Nanobody variants against a DinB-like domain-containing protein

The site on this bacterial DinB-like domain-containing protein posed a mixed chemical problem. Its helices and loops placed aliphatic and aromatic side chains beside a cluster of histidines and several acids, so a binder had to cover nonpolar surface without stranding polar groups away from water. All complex structures here were predicted, and all effects on binding were computed from them rather than measured.

Target sequence: MQSIDLIRDNLKKSRDRVLARVEEMREHCTVFPTPKGGSHTLWVLGHLAYIEALVVRQFMMGEPNPLAEWEEVFDGADVSGDISRFPPFEQVLAKCREVRESTVRLLDSLSEDALDRPSAKIPAGFEDTFGTYRLCLQYVADHWYMHRGQLADARRAAGLERIWL

Starting nanobody (VHH, 121 residues): EVQLVESGGRLVRTGGSLRLSCAASGDTFSIEKNGWFRQAPGKEREVVAEIGVLTQSTWHADFVKGRFTISRDNAKNTVYLQMNSLKPEDTAVYYCAAILATDSARFYTHWGQGTQVTVSS

A model of the two together, with the target as the first chain:
Amino acid sequence: MQSIDLIRDNLKKSRDRVLARVEEMREHCTVFPTPKGGSHTLWVLGHLAYIEALVVRQFMMGEPNPLAEWEEVFDGADVSGDISRFPPFEQVLAKCREVRESTVRLLDSLSEDALDRPSAKIPAGFEDTFGTYRLCLQYVADHWYMHRGQLADARRAAGLERIWL
Amino acid sequence: EVQLVESGGRLVRTGGSLRLSCAASGDTFSIEKNGWFRQAPGKEREVVAEIGVLTQSTWHADFVKGRFTISRDNAKNTVYLQMNSLKPEDTAVYYCAAILATDSARFYTHWGQGTQVTVSS
Repeated sequence: MQSIDLIRDNLKKSRDRVLARVEEMREHCTVFPTPKGGSHTLWVLGHLAYIEALVVRQFMMGEPNPLAEWEEVFDGADVSGDISRFPPFEQVLAKCREVRESTVRLLDSLSEDALDRPSAKIPAGFEDTFGTYRLCLQYVADHWYMHRGQLADARRAAGLERIWL
Repeated sequence: EVQLVESGGRLVRTGGSLRLSCAASGDTFSIEKNGWFRQAPGKEREVVAEIGVLTQSTWHADFVKGRFTISRDNAKNTVYLQMNSLKPEDTAVYYCAAILATDSARFYTHWGQGTQVTVSS
């Protein structure tokens, strides 16, 4: 199995597993995971899309981030209960799917050797994380998995735990 | 586990400058945002500045805008607070803090021990 096939598989599995949890929360997408607030499911969905676009399109490819306008809402620290600040769930989900389709088309155009190309616009000090196409694509899969705990907590707060088992 | 250690706090004159440092160690990969907070005696802790790790986006409280600058050296996992035009009102213990990607709470759950800044008249 070539590295590019493993990367493609990891991107698919991480997204499919996490997105299934997100879609189960459609009707509860602004339920906070803790009594004091935190990363509700709608924020997690938009954040995952935002970071994927940032890493793949901007860091790796050197293009403007196509989701640059989402930075304040989906990369900000303040995930308040004011849902008027967030796009509707279906709009965020549709954009997330669009970003992934763009990532997959890019990956399908790459040869195995392209994975070691230097990334176009590496943030200073992140050469070990984003320095190559391989590293950027691996980061995206890892980042999707990083947020599973937040989704589980939000699900528990919404009272859906028994459905999972 | 993430550990945060502040340094650089000291006595300075009004109008002086000071640079605080915060070294992060442990599982630093999961840090998404850093912040500087301060607490004066008998006051509540308040946010001074914040920085996003990947984006390098910064935010500064109005009471320090134009005087303080947050920055991050990503290779060293170190956050800085450059403090200029210091006033006696800036006297406080300054705390470094982190928000982790793996934490469900989108508020600061990891804190340093603090460093004392004293601004004399």

Numbering ran sequentially along each chain, without an antibody scheme. Each step mutated the best design so far, called the current lead.

In step 1, introducing F29N into CDR1 left the predicted affinity about the same. The binder's Phe29 had rested against target Thr129, Tyr139 and Met146, whereas asparagine only grazed Met146. The phenyl ring therefore seemed to offer little net advantage over a smaller, polar side chain. The starting design remained the current lead.

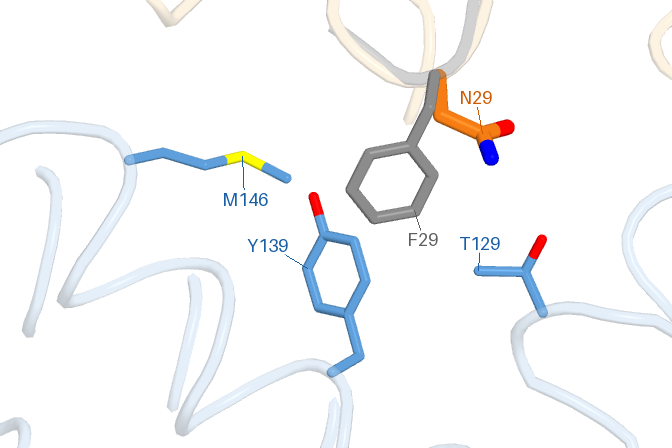
F29N beside target Thr129, Tyr139 and Met146, with the old side chain in gray, the new one in orange and target residues in blue. The close-ups each come from a single predicted structure, whose polar contacts are dashed; the description keeps to bonds found in a majority of the models.

In step 2, R106I in CDR3 rendered the binder less potent in the model and was dropped. Its Arg106 had lain along target Gly38, Ser39, Trp43 and Val79 and hydrogen-bonded to the backbone of Gly76. An isoleucine side chain cannot make that bond, but the variant could not be placed reliably, so the cause stayed uncertain.

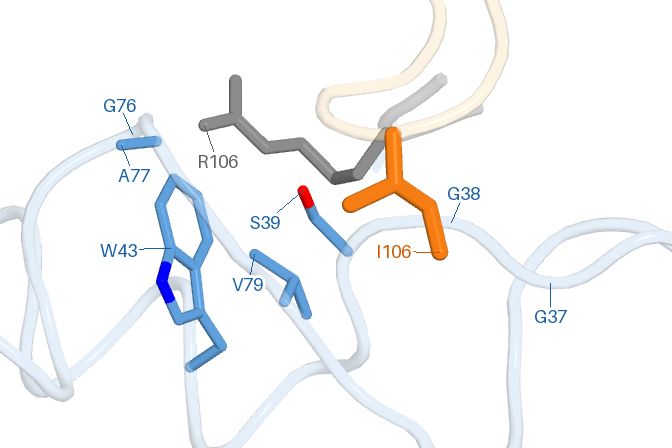
R106I with target Gly38, Ser39, Trp43, Gly76 and Val79.

For step 3, A101N with D103Y in CDR3, the prediction was weaker binding than the current lead's. Both original residues had hydrogen-bonded to target Gln150 through their backbones. Larger side chains may have disturbed the loop's approach, although no dependable geometry emerged and neither mutation was tested alone. Neither was kept.

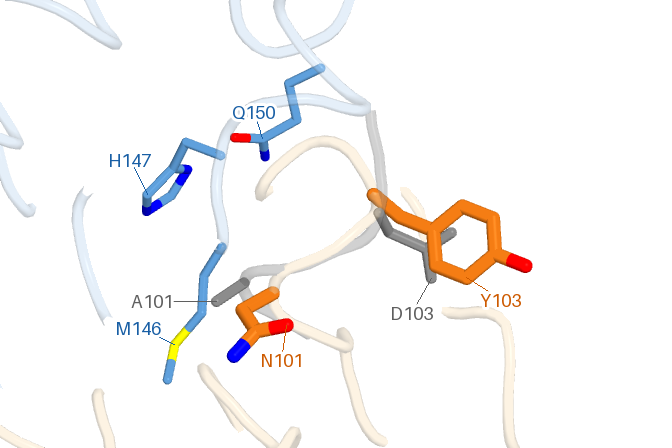
A101N and D103Y near target Met146, His147 and Gln150.

Step 4 combined S57T in CDR2 with S104G and R106K in CDR3, and a large predicted impairment followed. The binder's Ser57 had hydrogen-bonded to target Glu71, and its Ser104 to target Asp153 and the Ser39 backbone. Glycine removes a hydroxyl and loosens a loop, while lysine offers fewer hydrogen-bond donors than arginine. With the new arrangement unresolved, no single mutation could be blamed, and all were discarded.

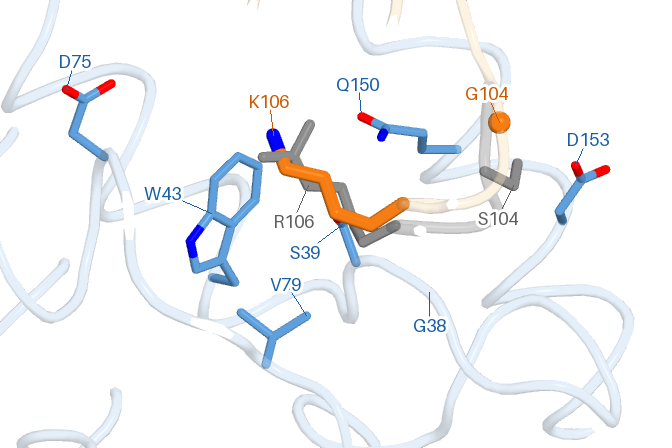
R106K and S104G among target Gly38, Ser39, Trp43, Val79, Gln150 and Asp153.

With E32T in CDR1 and S104V in CDR3, in step 5, the target was predicted to be engaged far worse. The pair removed the carboxylate that had bonded to target His47 and the hydroxyl beside target Asp153. Losing these polar partners was a plausible cost, though the model gave no trustworthy placement to check. The current lead stood.

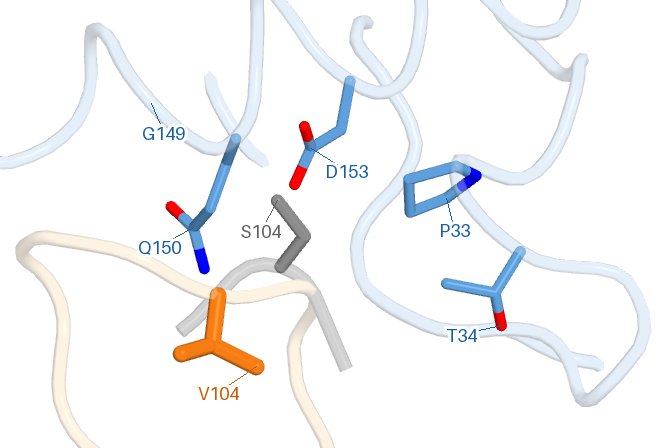
S104V beside target Pro33, Thr34, Gln150 and Asp153.

Modelled binding after F29G, in step 6, moved downward, and the mutation was set aside. Glycine left no side chain to meet target Thr129, Tyr139 and Met146, and the complex was poorly defined. Since asparagine had been tolerated with little contact, added flexibility in CDR1 may have mattered more than the missing ring.

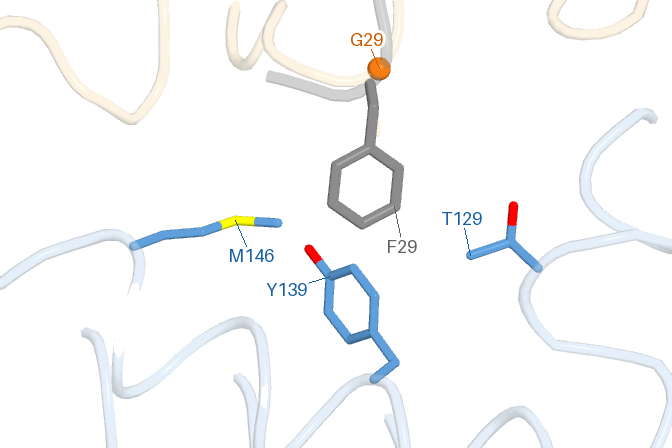
F29G facing target Thr129, Tyr139 and Met146.

In step 7, introducing F29Y and R106T raised the predicted affinity, and both entered the current lead. The binder's Tyr29 preserved the ring contacts and added a hydrogen bond to target Asp142, a natural partner for a phenolic hydroxyl. Its Thr106 stayed against target Gly38, Ser39 and Val79 but gave up Trp43 and Gly76, so those arginine contacts were apparently dispensable. Binder Glu32 also gained a bond to target His143. The shares of the two mutations were not separated.

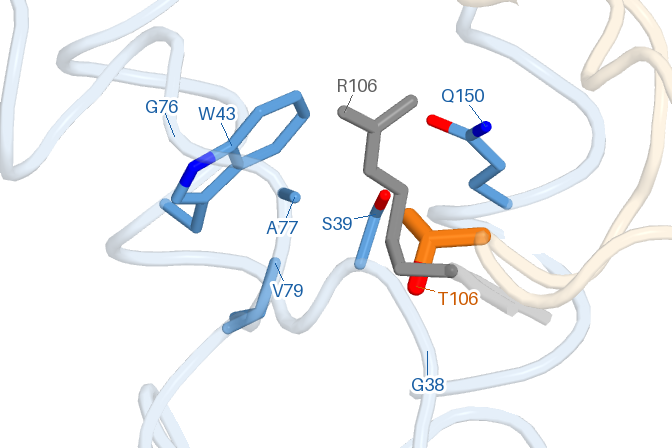
R106T with target Gly38, Ser39, Trp43, Gly76 and Val79.

In step 8, K33Y in CDR1 and A101W in CDR3 made the binder far less potent by prediction. Its Lys33 had bonded to the backbones of target Asp75 and Gly76, while its Ala101 sat against target Met146 and bonded to Gln150. Bulky rings may not have fitted these close approaches, but no reliable structure showed this. The pair was rejected.

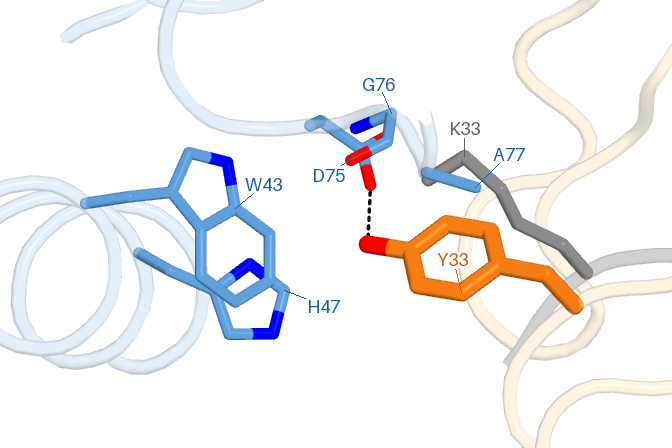
K33Y near target Trp43, His47, Asp75, Gly76 and Ala77.

For step 9, L54I in CDR2, computed binding improved, and the mutation was carried forward. The binder's leucine had nestled among target Ile51, Phe130 and Tyr139. Isoleucine retained these and also reached Phe59, although binder Thr55 lost touch with target Glu71. The isomers are similarly nonpolar, so the position of the branch probably gave a better fit to this hydrophobic pocket.

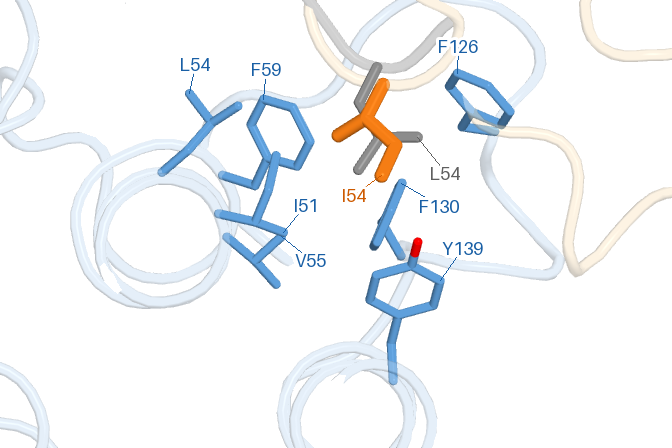
L54I among target Ile51, Leu54, Phe59, Phe130 and Tyr139.

Step 10 brought G52I and S57R into CDR2 and F107Q into CDR3, and a large predicted enhancement followed. Binder Ile52 lay against target Asp75 and Gly76, where glycine had made no lasting contact. Binder Arg57 exchanged serine's bond to target Glu71 for contact with Glu72 and a salt bridge to Asp75, while position 107 stayed peripheral. The binder's Ile54 also traded target Tyr139 for target Leu54. Covering the acidic stretch and matching its charge was a likely explanation, though no mutation was isolated. All three joined the current lead.

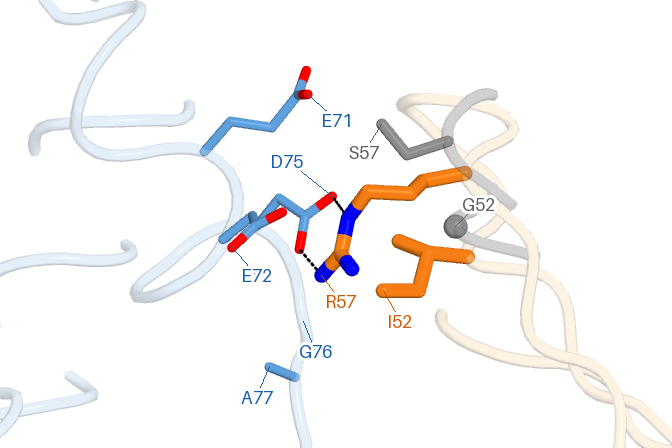
S57R and G52I beside target Glu71, Glu72, Asp75 and Gly76.

With Y29F, T55M in CDR2 and T102Y in CDR3, in step 11, modelled engagement was far worse than the current lead's. Binder positions 29 and 55 lost their hydrogen bonds to target Asp142 and Asp75, and binder Ile54 slipped from target Ile51 and Leu54. Methionine's wider contacts and a backbone bond from binder Tyr102 to target Met146 evidently did not compensate, perhaps because acids remained covered without their hydroxyl partners. The set was dropped.

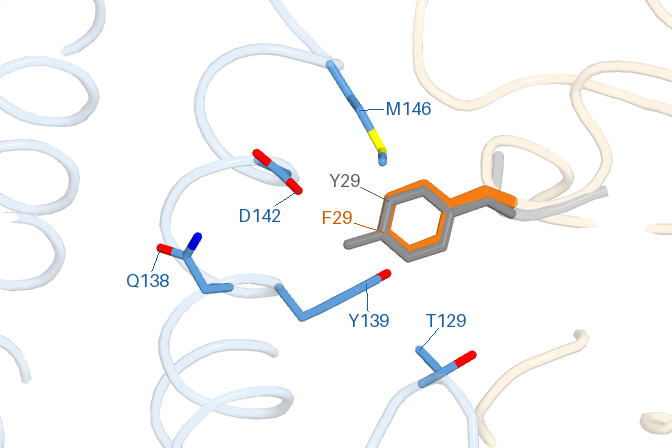
Y29F with target Thr129, Tyr139, Asp142 and Met146.

Predicted binding after T102Q and S104T, in step 12, moved neither clearly up nor down, leaving the current lead unchanged. Binder Gln102 only brushed target Met146, where threonine had made firmer contact. Binder Thr104 maintained serine's hydrogen bond to target Asp153, which suggested that either small hydroxyl side chain could serve there.

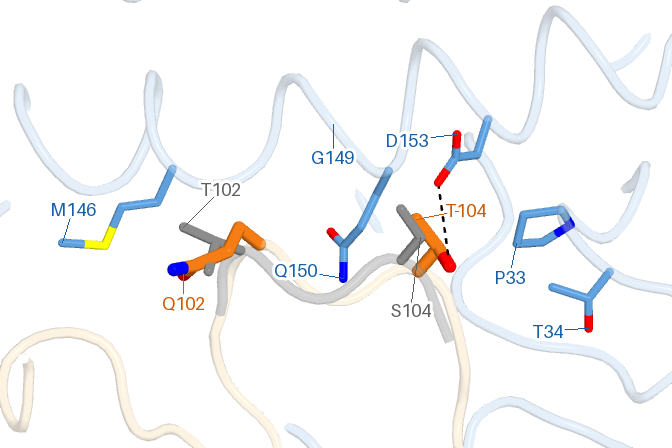
S104T and T102Q near target Met146, Gln150 and Asp153.

In step 13, introducing I54E sharply lowered the predicted affinity. The binder's isoleucine had touched target Ile51, Leu54, Phe59 and Phe130, of which glutamate retained only Ile51. A new hydrogen bond to target Tyr139 probably could not repay the lost packing and the cost of pulling a carboxylate out of water. Isoleucine stayed.

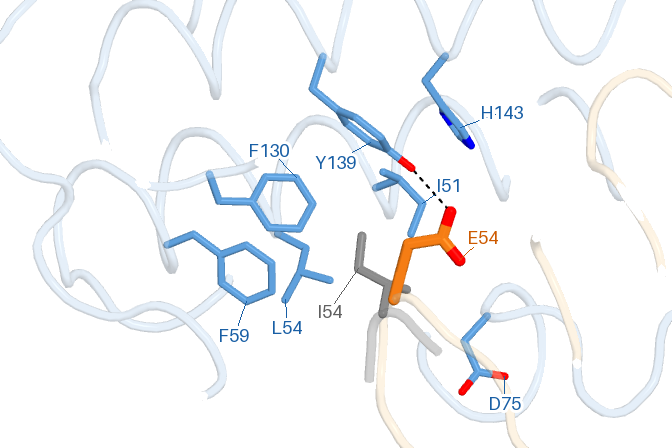
I54E among target Ile51, Leu54, Phe59, Phe130 and Tyr139.

In step 14, Y29F, I52K and the CDR3 mutation A105D rendered the binder far less potent in the model and were not kept. Its Lys52 formed a salt bridge with target Asp75, but its Phe29 lost target Asp142 and Thr129, and its Ile54 again withdrew from target Ile51 and Leu54. Binder position 105 went from glancing contact to nothing persistent. An extra charge pair thus seemed insufficient to offset losses elsewhere, whichever mutation caused them.

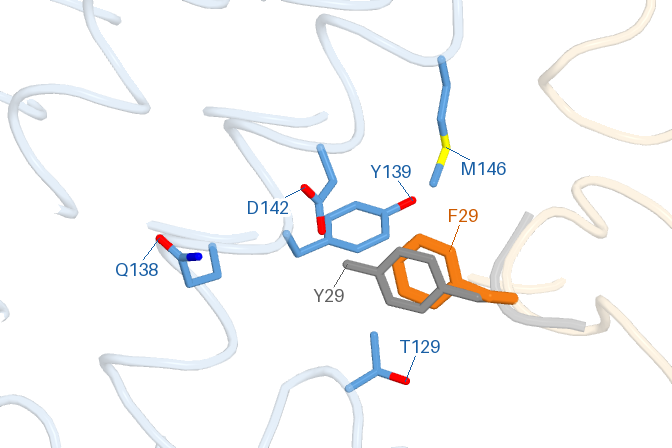
Y29F beside target Thr129, Gln138, Tyr139, Asp142 and Met146.

For step 15, A101D, computed binding weakened, and alanine was retained. The aspartate preserved alanine's contacts and added hydrogen bonds to target His47, His143 and His147. However, binder Glu32 lost its own bond to His47, and CDR2 lost contact with target Gly76 and Tyr50. The new acid may have competed with the existing one while paying a price for burial.

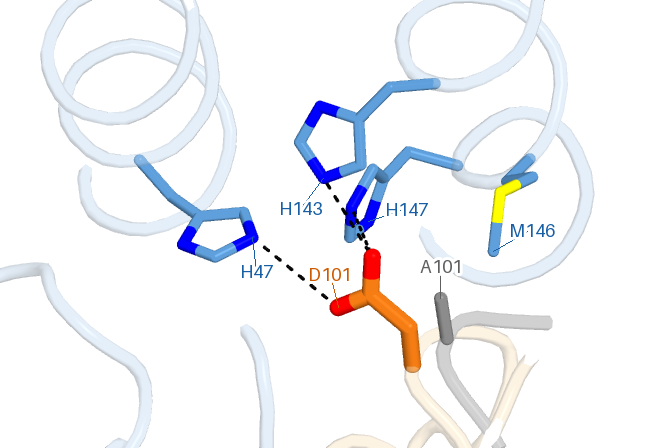
A101D with target His47, His143, Met146 and His147.

Step 16 paired Y29T with S104Y, and the predicted result was impaired binding. Binder Thr29 only skimmed target Thr129 and Tyr139 and no longer reached Asp142 or Met146. Binder Tyr104 still bonded to target Asp153 and spread over Pro33, Thr34, Gly38 and Gln150. The loss in CDR1 may have outweighed that broader contact, but the effects were not separated. Neither mutation was adopted.

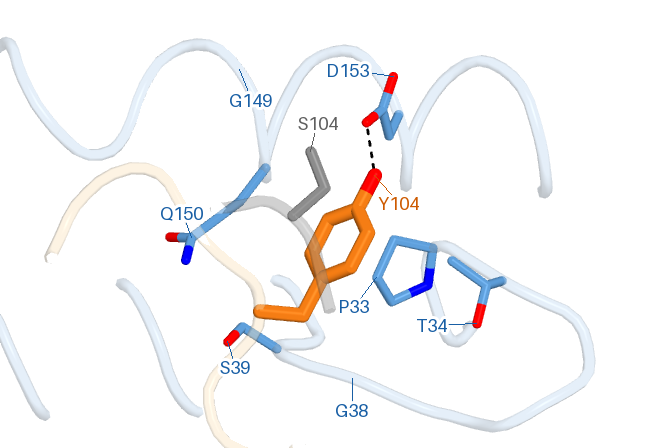
S104Y among target Pro33, Thr34, Gly38, Gln150 and Asp153.

The best design overall came from step 10. It carried F29Y, G52I, L54I, S57R, R106T and F107Q, had a confidently modelled interface, and was predicted to bind far better than the start.

Final sequence: EVQLVESGGRLVRTGGSLRLSCAASGDTYSIEKNGWFRQAPGKEREVVAEIIVITQRTWHADFVKGRFTISRDNAKNTVYLQMNSLKPEDTAVYYCAAILATDSATQYTHWGQGTQVTVSS

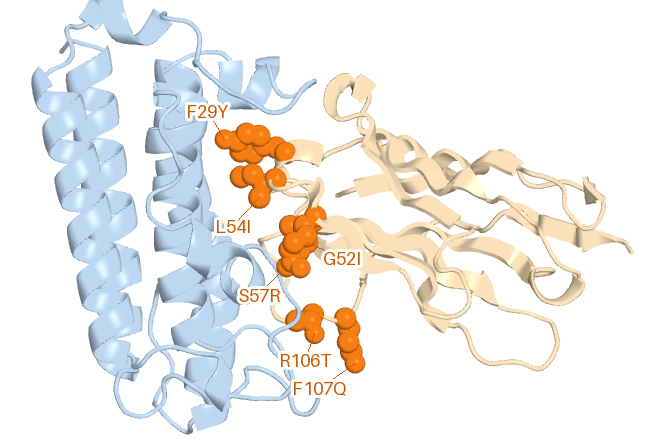
The whole final complex, with the target in pale blue, the binder in pale orange and side chains that differ from the start as orange spheres.

Taken together, the predictions favored a binder that filled the nonpolar pocket and supplied partners for the surrounding acids. The clearest preference was at binder position 54, where isoleucine beat leucine, and glutamate did far worse, against target Ile51, Leu54, Phe59 and Phe130. Combined mutations supported binder Ile52, Thr55 and Arg57 around target Asp75, tyrosine at 29 for target Asp142, and serine or threonine at 104 for target Asp153. The favored interface also kept binder Glu32 on target His47, a small residue at 101 with the CDR3 backbone against target Gln150, and framework Asn74 and Ala75 on the target loop around Gly125.

The predictions disfavored an acid at binder position 54 or 101, glycine at 29 and isoleucine at 106. Less directly, they argued against bulky rings at 33 and 101 and against removing hydroxyls that faced target acids. Additional hydrogen bonds or salt bridges did not rescue variants that gave up established polar partners and CDR2 packing.